# Fitting a nanobody to an Acinetobacter Arm DNA-binding domain

The surface this nanobody covers is mostly helical, with charged side chains surrounding a leucine and an alanine, and loop residues at its edge. It belongs to an Arm DNA-binding domain-containing protein from Acinetobacter. All structures and outcomes here are computed predictions, unverified by experiment.

Target sequence: MSRAINRLTALKVKNLKFDESTSNKYTDGDGLYLQINKNGSKYWRMDYTNPITKKRNTLALGVYPTIALEQARKRRDEVKLQLAEGKDPASERDSKREQAKLVVYQKVC

Starting nanobody: DVQLQASGGGSVQAGGSLRLSCVASQNVFSTMVSGWYRQVPGSQRERVALIHHDTTTYAGSVEGRFTISRDNAKNSIYLQMNNLKPEDSAVYYCRAQDSNDYWGQGTQVTVSS

This is the structural model for those sequences.
């Protein structure tokens, strides 16, 4: 194991609180992190490079605890596969309005 | 420097099966998005199957017939191809990618009707 990935634990995610003195961003690896809002809500985001424009972007992957850590990791890996195909996950989400939940894959393998 | 070697191609009648293998010179398949692409002359290379960790995706035309797998101990990925059709005939390439991009040299699959 040569990279720091899967850094979070389910217990840590459950217990983390908003802290005015920090960024409130807690990384798991491969661009996935937990973001904590001032109101205490927790949601999953993923930083990535757009494979077409080469610009950095951020994708919303769901809200904790509806989306648990293992599910967020599955979504991250699915996004990594889209990126490997040269697709921008944000553009794919925007263009599929009738299935409006691009970050919620219809069939999570 | 990472080298990928694909093998297992050949000729088979429609309805048959083949299993492709791709061996890497280093342990790359455990950390990199990996998979199989195919190309017929005159067309661009198309994705057949990808794997990253425990997540897989398939081209719609092969879903249910092809299965990608990985064996980290052997530095290998595989493509089990069942119920082969003439339109599956192509050169199949394995790939591993992150910030680097590694391709195998390809293995020919020919499916006769």
């Amino acid at each position: 194991m040569s990279r720091a990935i899967n850094r979070l634990t389910a217990l840590k995610v459950k217990n983390l609180k908003f802290d005015e003195s920090t960024s409130n961003k807690y990384t798991d690896g491969d661009g996935l992190y937990l973001q904590i809002n001032k109101n205490g809500s927790k949601y999953w985001r993923m930083d990535y490079t757009n494979p077409i424009t080469k610009k950095r972007n951020t994708l919303a992957l769901g809200v904790y605890p509806t989306i648990a850590l293992e599910q967020a990791r599955k979504r991250r890996d699915e996004v990594k596969l889209q990126l490997a195909e040269g697709k921008d996950p944000a553009s794919e989400r925007d263009s599929k309005r009738e299935q409006a939940k691009l970050v919620v894959y219809q069939k999570v393998c | 420097d990472v080298q990928l070697q694909a093998s297992g191609g050949g000729s088979v009648q429609a309805g048959g099966s083949l299993r492709l293998s791709c061996v890497a010179s280093q342990n790359v398949f455990s950390t990199m998005v990996s998979g199989w692409y195919r190309q017929v002359p005159g067309s661009q290379r198309e994705r057949v199957a990808l794997i990253h960790h425990d997540t897989t995706t398939y081209a719609g035309s092969v879903e249910g017939r092809f299965t990608i797998s990985r064996d980290n101990a052997k530095n290998s990925i595989y493509l089990q191809m069942n119920n082969l059709k003439p339109e599956d005939s192509a050169v199949y390439y394995c790939r591993a990618q992150d910030s680097n991009d590694y391709w195998g040299q390809g293995t020919q699959v020919t499916v006769s009707s």

Numbering runs sequentially along each chain, without an antibody numbering scheme. At the start, the binder's CDR2 loop lies across target Asp77, Glu78, Lys80, Leu81 and Glu85. Binder Val33 in CDR1 and Gln97 in CDR3 meet target Ala84, while framework Arg47 forms a salt bridge with target Glu85. Every mutation is made in the binder and judged against the current lead, initially this starting design.

## 1. Positions 55 and 57

Are T55V and T57L together predicted to weaken or strengthen binding? They strengthen it, and the variant becomes the current lead.

In CDR2, Val55 rests against target Asp77, Glu78 and Leu81, just as threonine did. Thr57 sat against Leu81, whereas Leu57 only grazes it and target Glu85. The contacts show no obvious gain. Replacing hydroxyl groups with hydrocarbon near Leu81 may help, but neither mutation can be credited alone.

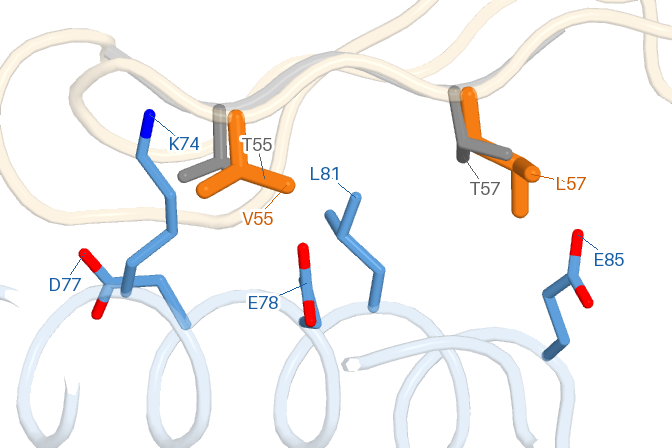
T55V and T57L beside target Asp77, Glu78, Leu81 and Glu85, with old side chains gray, new ones orange and target residues blue. Here and below, any dashes link polar atoms that lie close in one sampled model; the discussion ignores those that don't recur across predictions.

## 2. Positions 32 and 55

Do M32R and V55I undermine the current lead's predicted binding? Yes, severely.

Met32 in CDR1 has no stable contact with the target, while Val55 nestles against target Asp77, Glu78 and Leu81. The variant cannot be placed reliably on the target. Isoleucine's extra carbon may crowd the helix, or the new arginine may disturb CDR1.

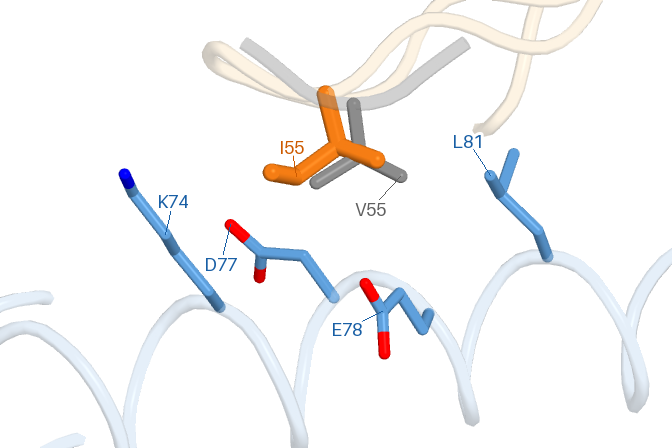
V55I near target Lys74, Asp77, Glu78 and Leu81.

## 3. Positions 55 and 56

What happens to modelled binding with V55I and T56Y? It gets far weaker.

Thr56 only brushes target Leu81, and enlarging both it and Val55 leaves no convincing complex. Two poor variants now share Ile55, which suggests limited room there, although each carries a second mutation that could be responsible.

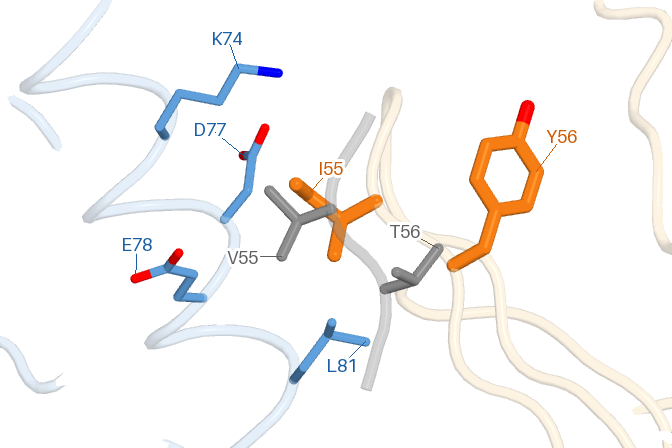
V55I and T56Y near target Asp77, Glu78 and Leu81.

## 4. Position 55

Might the V55K variant be expected to bind more poorly? Yes, much more poorly.

Lysine looks like a natural partner for target Asp77 and Glu78, yet the binder loses its well-defined position. Valine lies against those residues and Leu81, so the site probably needs a compact shape more than a complementary charge.

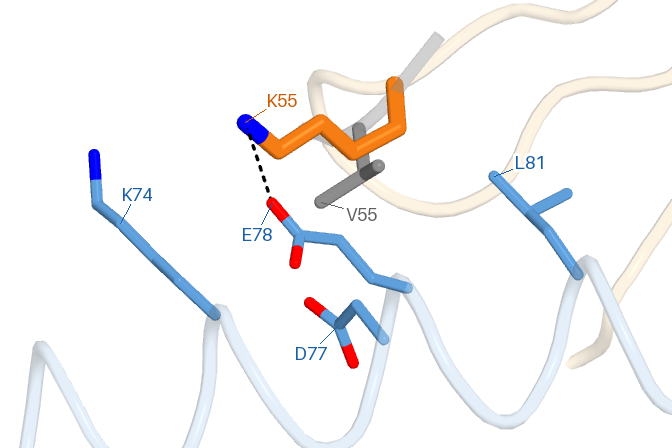
V55K beside target Lys74, Asp77, Glu78 and Leu81.

## 5. Positions 53 and 54

Do H53R and D54K weaken or strengthen predicted binding? They strengthen it, and both enter the current lead.

In CDR2, His53 touched target Asp77 and hydrogen-bonded to it. Arg53 forms salt bridges with both Asp77 and Asp30 and lies against Ile5, though it also approaches the target's positive Arg76. Position 54 makes no lasting contact as aspartate or lysine. The salt bridges are the likeliest explanation, but the charge reversal at 54 could also help near this acidic patch.

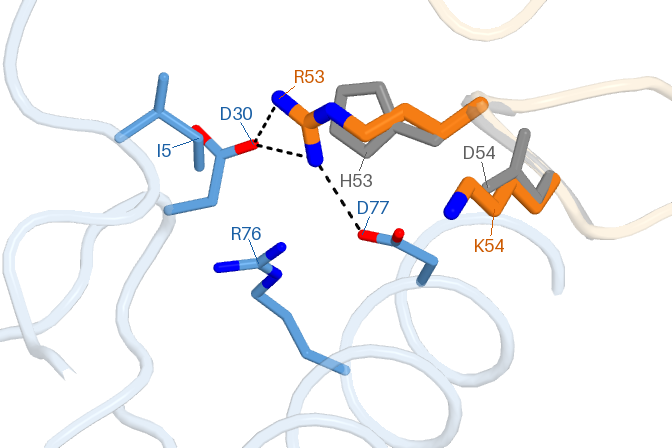
H53R and D54K with target Ile5, Asp30, Arg76 and Asp77.

## 6. Positions 51 and 57

Are I51Y and L57D expected to undermine what the current lead does well? Yes, they weaken binding.

CDR2 position 51 skims target Leu81 as either isoleucine or tyrosine. Asp57 keeps leucine's light touch on Leu81 but loses the one on target Glu85. Repulsion between the two acids is plausible, as is a bulky tyrosine disturbing the loop.

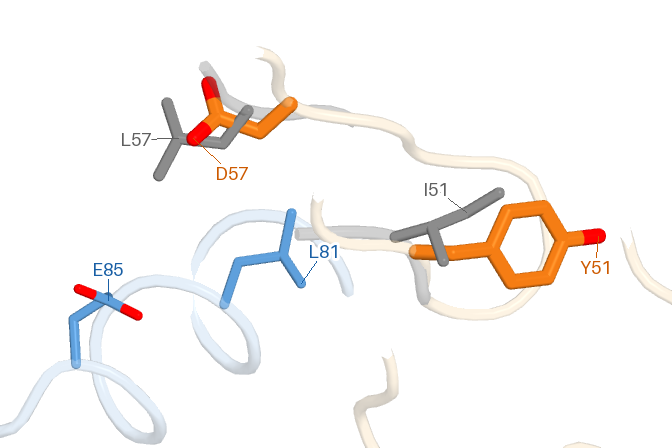
I51Y and L57D near target Leu81 and Glu85.

## 7. Positions 55 and 56

What happens to predicted binding if we choose V55T and T56A? It falls sharply.

In the current lead, Val55 contacts target Lys74 as well as Asp77, Glu78 and Leu81, while Thr56 is peripheral. The variant finds no dependable docking arrangement. The starting design accommodated Thr55, so threonine is not simply excluded. Its polarity may cost something, or Thr56 may support the loop's shape.

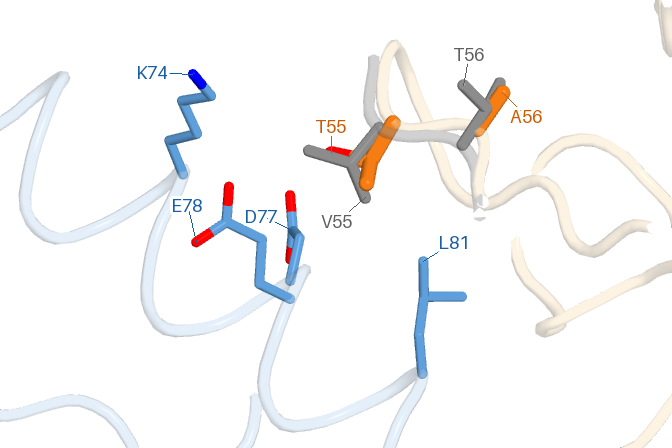
V55T and T56A laid onto the earlier design's pose, beside target Lys74, Asp77, Glu78 and Leu81.

## 8. Position 33

Should we expect poorer binding from V33S? Yes, far poorer.

Val33 in CDR1 presses against target Lys80, Leu81 and Ala84. With serine, the binder's placement becomes uncertain. A small polar side chain probably cannot replace valine's cover over this nonpolar part of the helix.

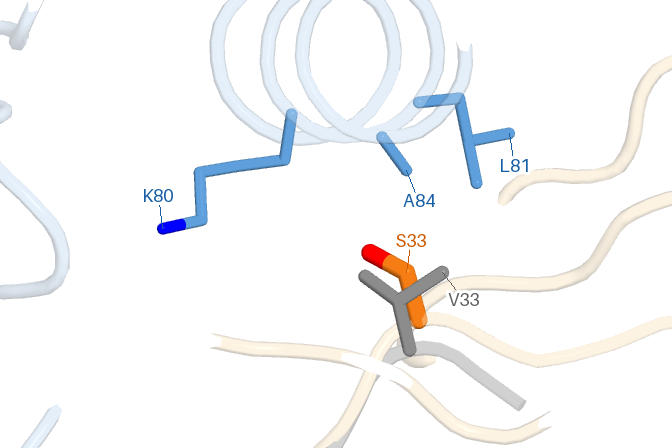
V33S facing target Lys80, Leu81 and Ala84.

## 9. Position 52

Does H52L weaken or strengthen binding in the model? It strengthens it, and Leu52 joins the current lead.

Histidine and leucine at this CDR2 position touch the same target residues: Asp77, Lys80 and Leu81. The gain therefore seems to come from the quality of the fit. Leucine offers a wholly nonpolar surface to Leu81 and the hydrocarbon stem of Lys80, with no ring nitrogens to bury.

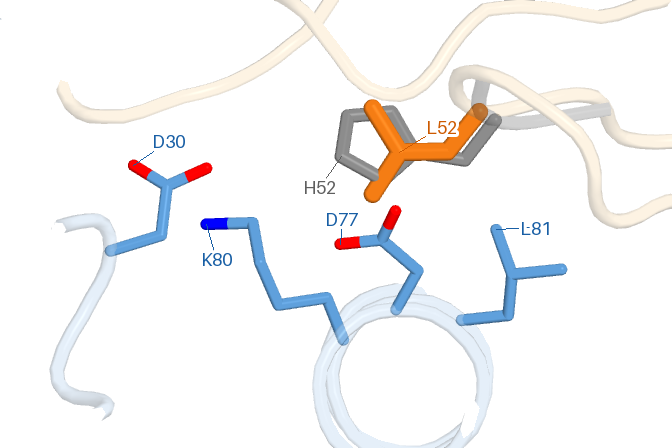
H52L among target Asp30, Asp77, Lys80 and Leu81.

## 10. Positions 52 and 53

Do L52F and R53W undermine the current lead's predicted hold on the target? Yes, drastically.

Leu52 fits against target Asp77, Lys80 and Leu81, and Arg53 bridges Asp30 and Asp77. With two large aromatics, no credible complex emerges. Tryptophan cannot form those salt bridges and either ring may crowd the site, but their effects are not separated here.

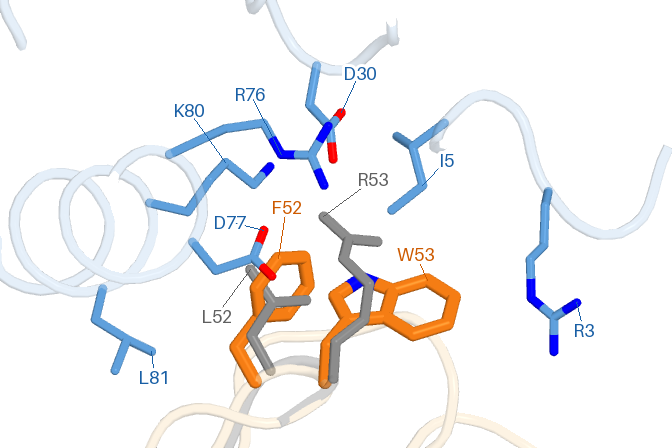
L52F and R53W near target Ile5, Asp30, Asp77, Lys80 and Leu81.

## 11. Positions 52 and 56

What becomes of computed binding with L52D and T56A? It gets much weaker.

The binder no longer settles in a clear orientation. Aspartate would put a negative charge beside target Asp77 and remove leucine's nonpolar contact with Leu81. However, T56A also appeared in variant 7, so losing the threonine may contribute to both results.

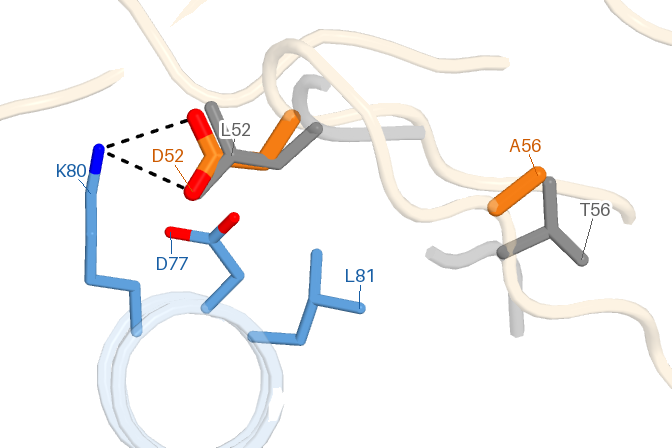
L52D and T56A near target Asp77, Lys80 and Leu81.

## 12. Positions 50 and 52

Might a variant with L50H and L52P be expected to bind more poorly? Yes, by a wide margin.

In CDR2, Leu50 lies against target Leu81 and Glu85, and Leu52 also covers Leu81. Replacing both leaves the docking unresolved. Histidine adds polarity and proline constrains the backbone, and either could spoil the fit.

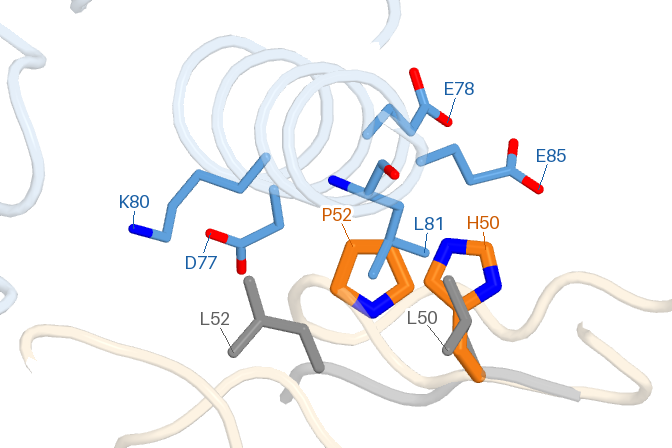
L50H and L52P laid onto the earlier design's pose, beside target Asp77, Lys80, Leu81 and Glu85.

## 13. Positions 33 and 97

Are V33F and Q97E predicted to weaken or strengthen binding? They weaken it greatly.

Val33 and Gln97 both contact target Ala84, with Val33 also reaching Leu81. The variant has no trustworthy bound structure. Phenylalanine may be too large for valine's space, while glutamate brings a negative charge toward an already acidic helix. Either could account for the loss.

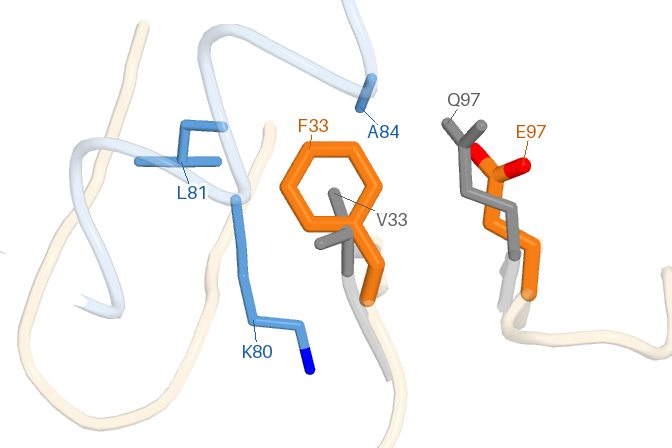
V33F and Q97E near target Lys80, Leu81 and Ala84.

## 14. Position 52

Does L52G undermine the binding predicted for the current lead? Yes, heavily.

Glycine removes the side chain that met target Asp77, Lys80 and Leu81, and the complex becomes poorly defined. Since histidine is tolerated and leucine does better, this position appears to need filling. Glycine may also loosen the loop.

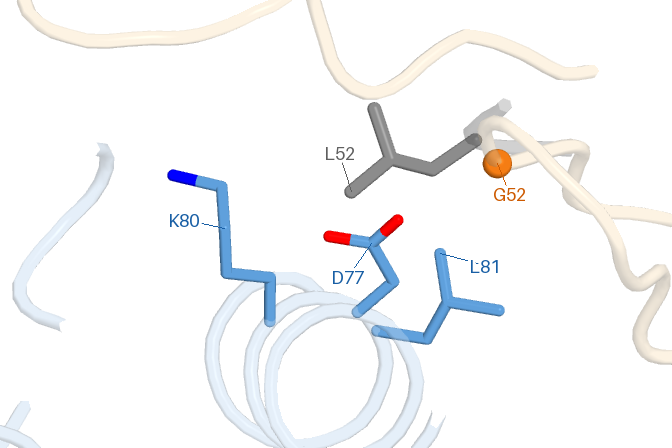
L52G laid onto the earlier design's pose, facing target Asp77, Lys80 and Leu81.

## 15. Position 97

What happens to predicted binding with Q97I? It is roughly unchanged, so the current lead keeps Gln97.

Isoleucine sits against target Ala84 as glutamine did, while binder Leu57 loses its packing against target Leu81. This CDR3 position seems to accept either a neutral polar side chain or a nonpolar one.

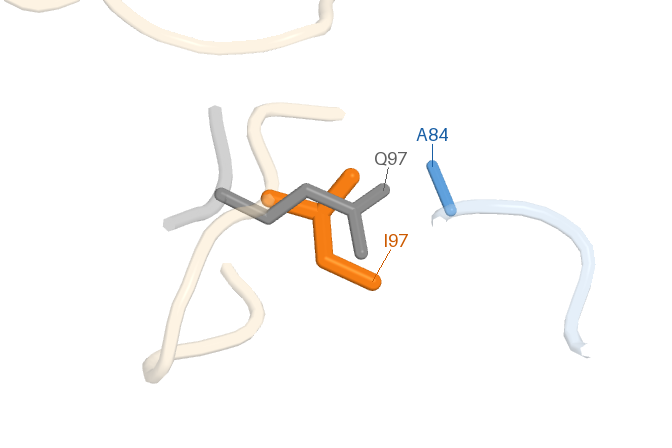
Q97I beside target Ala84.

## 16. Position 100

Might N100K be expected to bind more poorly? No, binding should be similar, and the mutation is not carried forward.

Neither asparagine nor lysine at this CDR3 position makes a persistent contact with the target. The added positive charge apparently has no partner within reach.

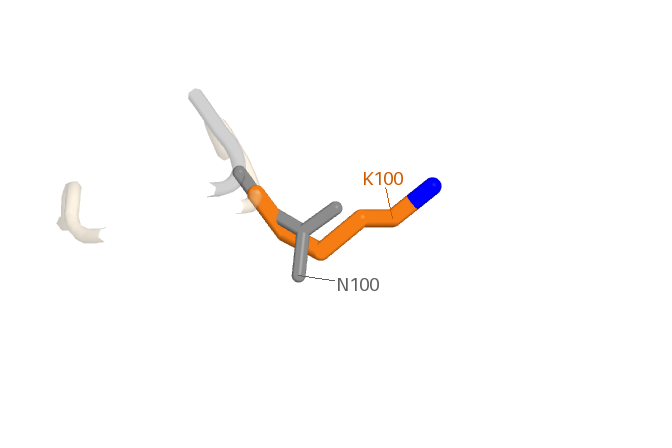
N100K, with no target residue close enough to be drawn.

## 17. Position 53

Does R53L weaken or strengthen modelled binding? It weakens it greatly.

Arg53 lies against target Ile5 and Asp77 and forms salt bridges with Asp30 and Asp77. Leucine loses both bridges and makes only glancing contact with Ile5 and Asp77. Relieving the repulsion from target Arg76 evidently does not compensate. This single mutation supports the inference that Arg53 contributes to the gain in variant 5.

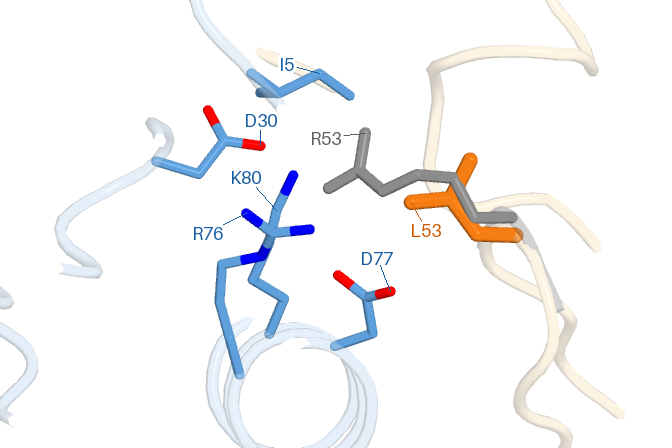
R53L near target Ile5, Asp30, Arg76 and Asp77.

## The best design

Variant 9 is the best overall, carrying H52L, H53R, D54K, T55V and T57L, all in CDR2. It is predicted to bind far better than the starting design, with a confidently modelled interface.

Final sequence: DVQLQASGGGSVQAGGSLRLSCVASQNVFSTMVSGWYRQVPGSQRERVALILRKVTLYAGSVEGRFTISRDNAKNSIYLQMNNLKPEDSAVYYCRAQDSNDYWGQGTQVTVSS

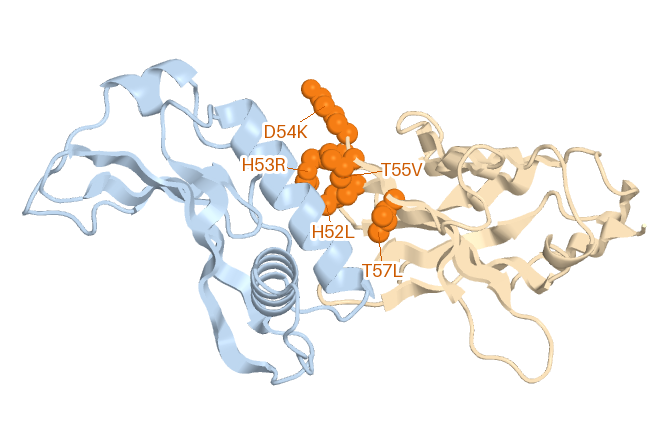
The whole final complex, with the target pale blue, the binder pale orange and side chains that differ from the start shown as orange spheres.

## What this target wants from a binder

The predictions favor a close-fitting nonpolar cover over target Leu81, supplied by binder Val33, Leu50, Leu52, Val55 and Leu57. Compact valines suit positions 33 and 55, and leucine is the best residue tried at 52. The evidence for the leucines at 50 and 57 is less direct, since they are only changed in pairs with other residues.

Around that cover, the predictions favor positive charges that reach specific acids: binder Arg53 to target Asp30 and Asp77, and binder Arg47, never varied here, to target Glu85. Position 97 can meet target Ala84 with either glutamine or isoleucine.

They argue against serine at 33, glycine at 52, leucine at 53 and lysine at 55, each very costly alone. Paired mutations also suggest caution with large aromatics at 33, 52 and 53, isoleucine at 55, proline at 52, new acidic residues facing the helix, and replacement of Thr56.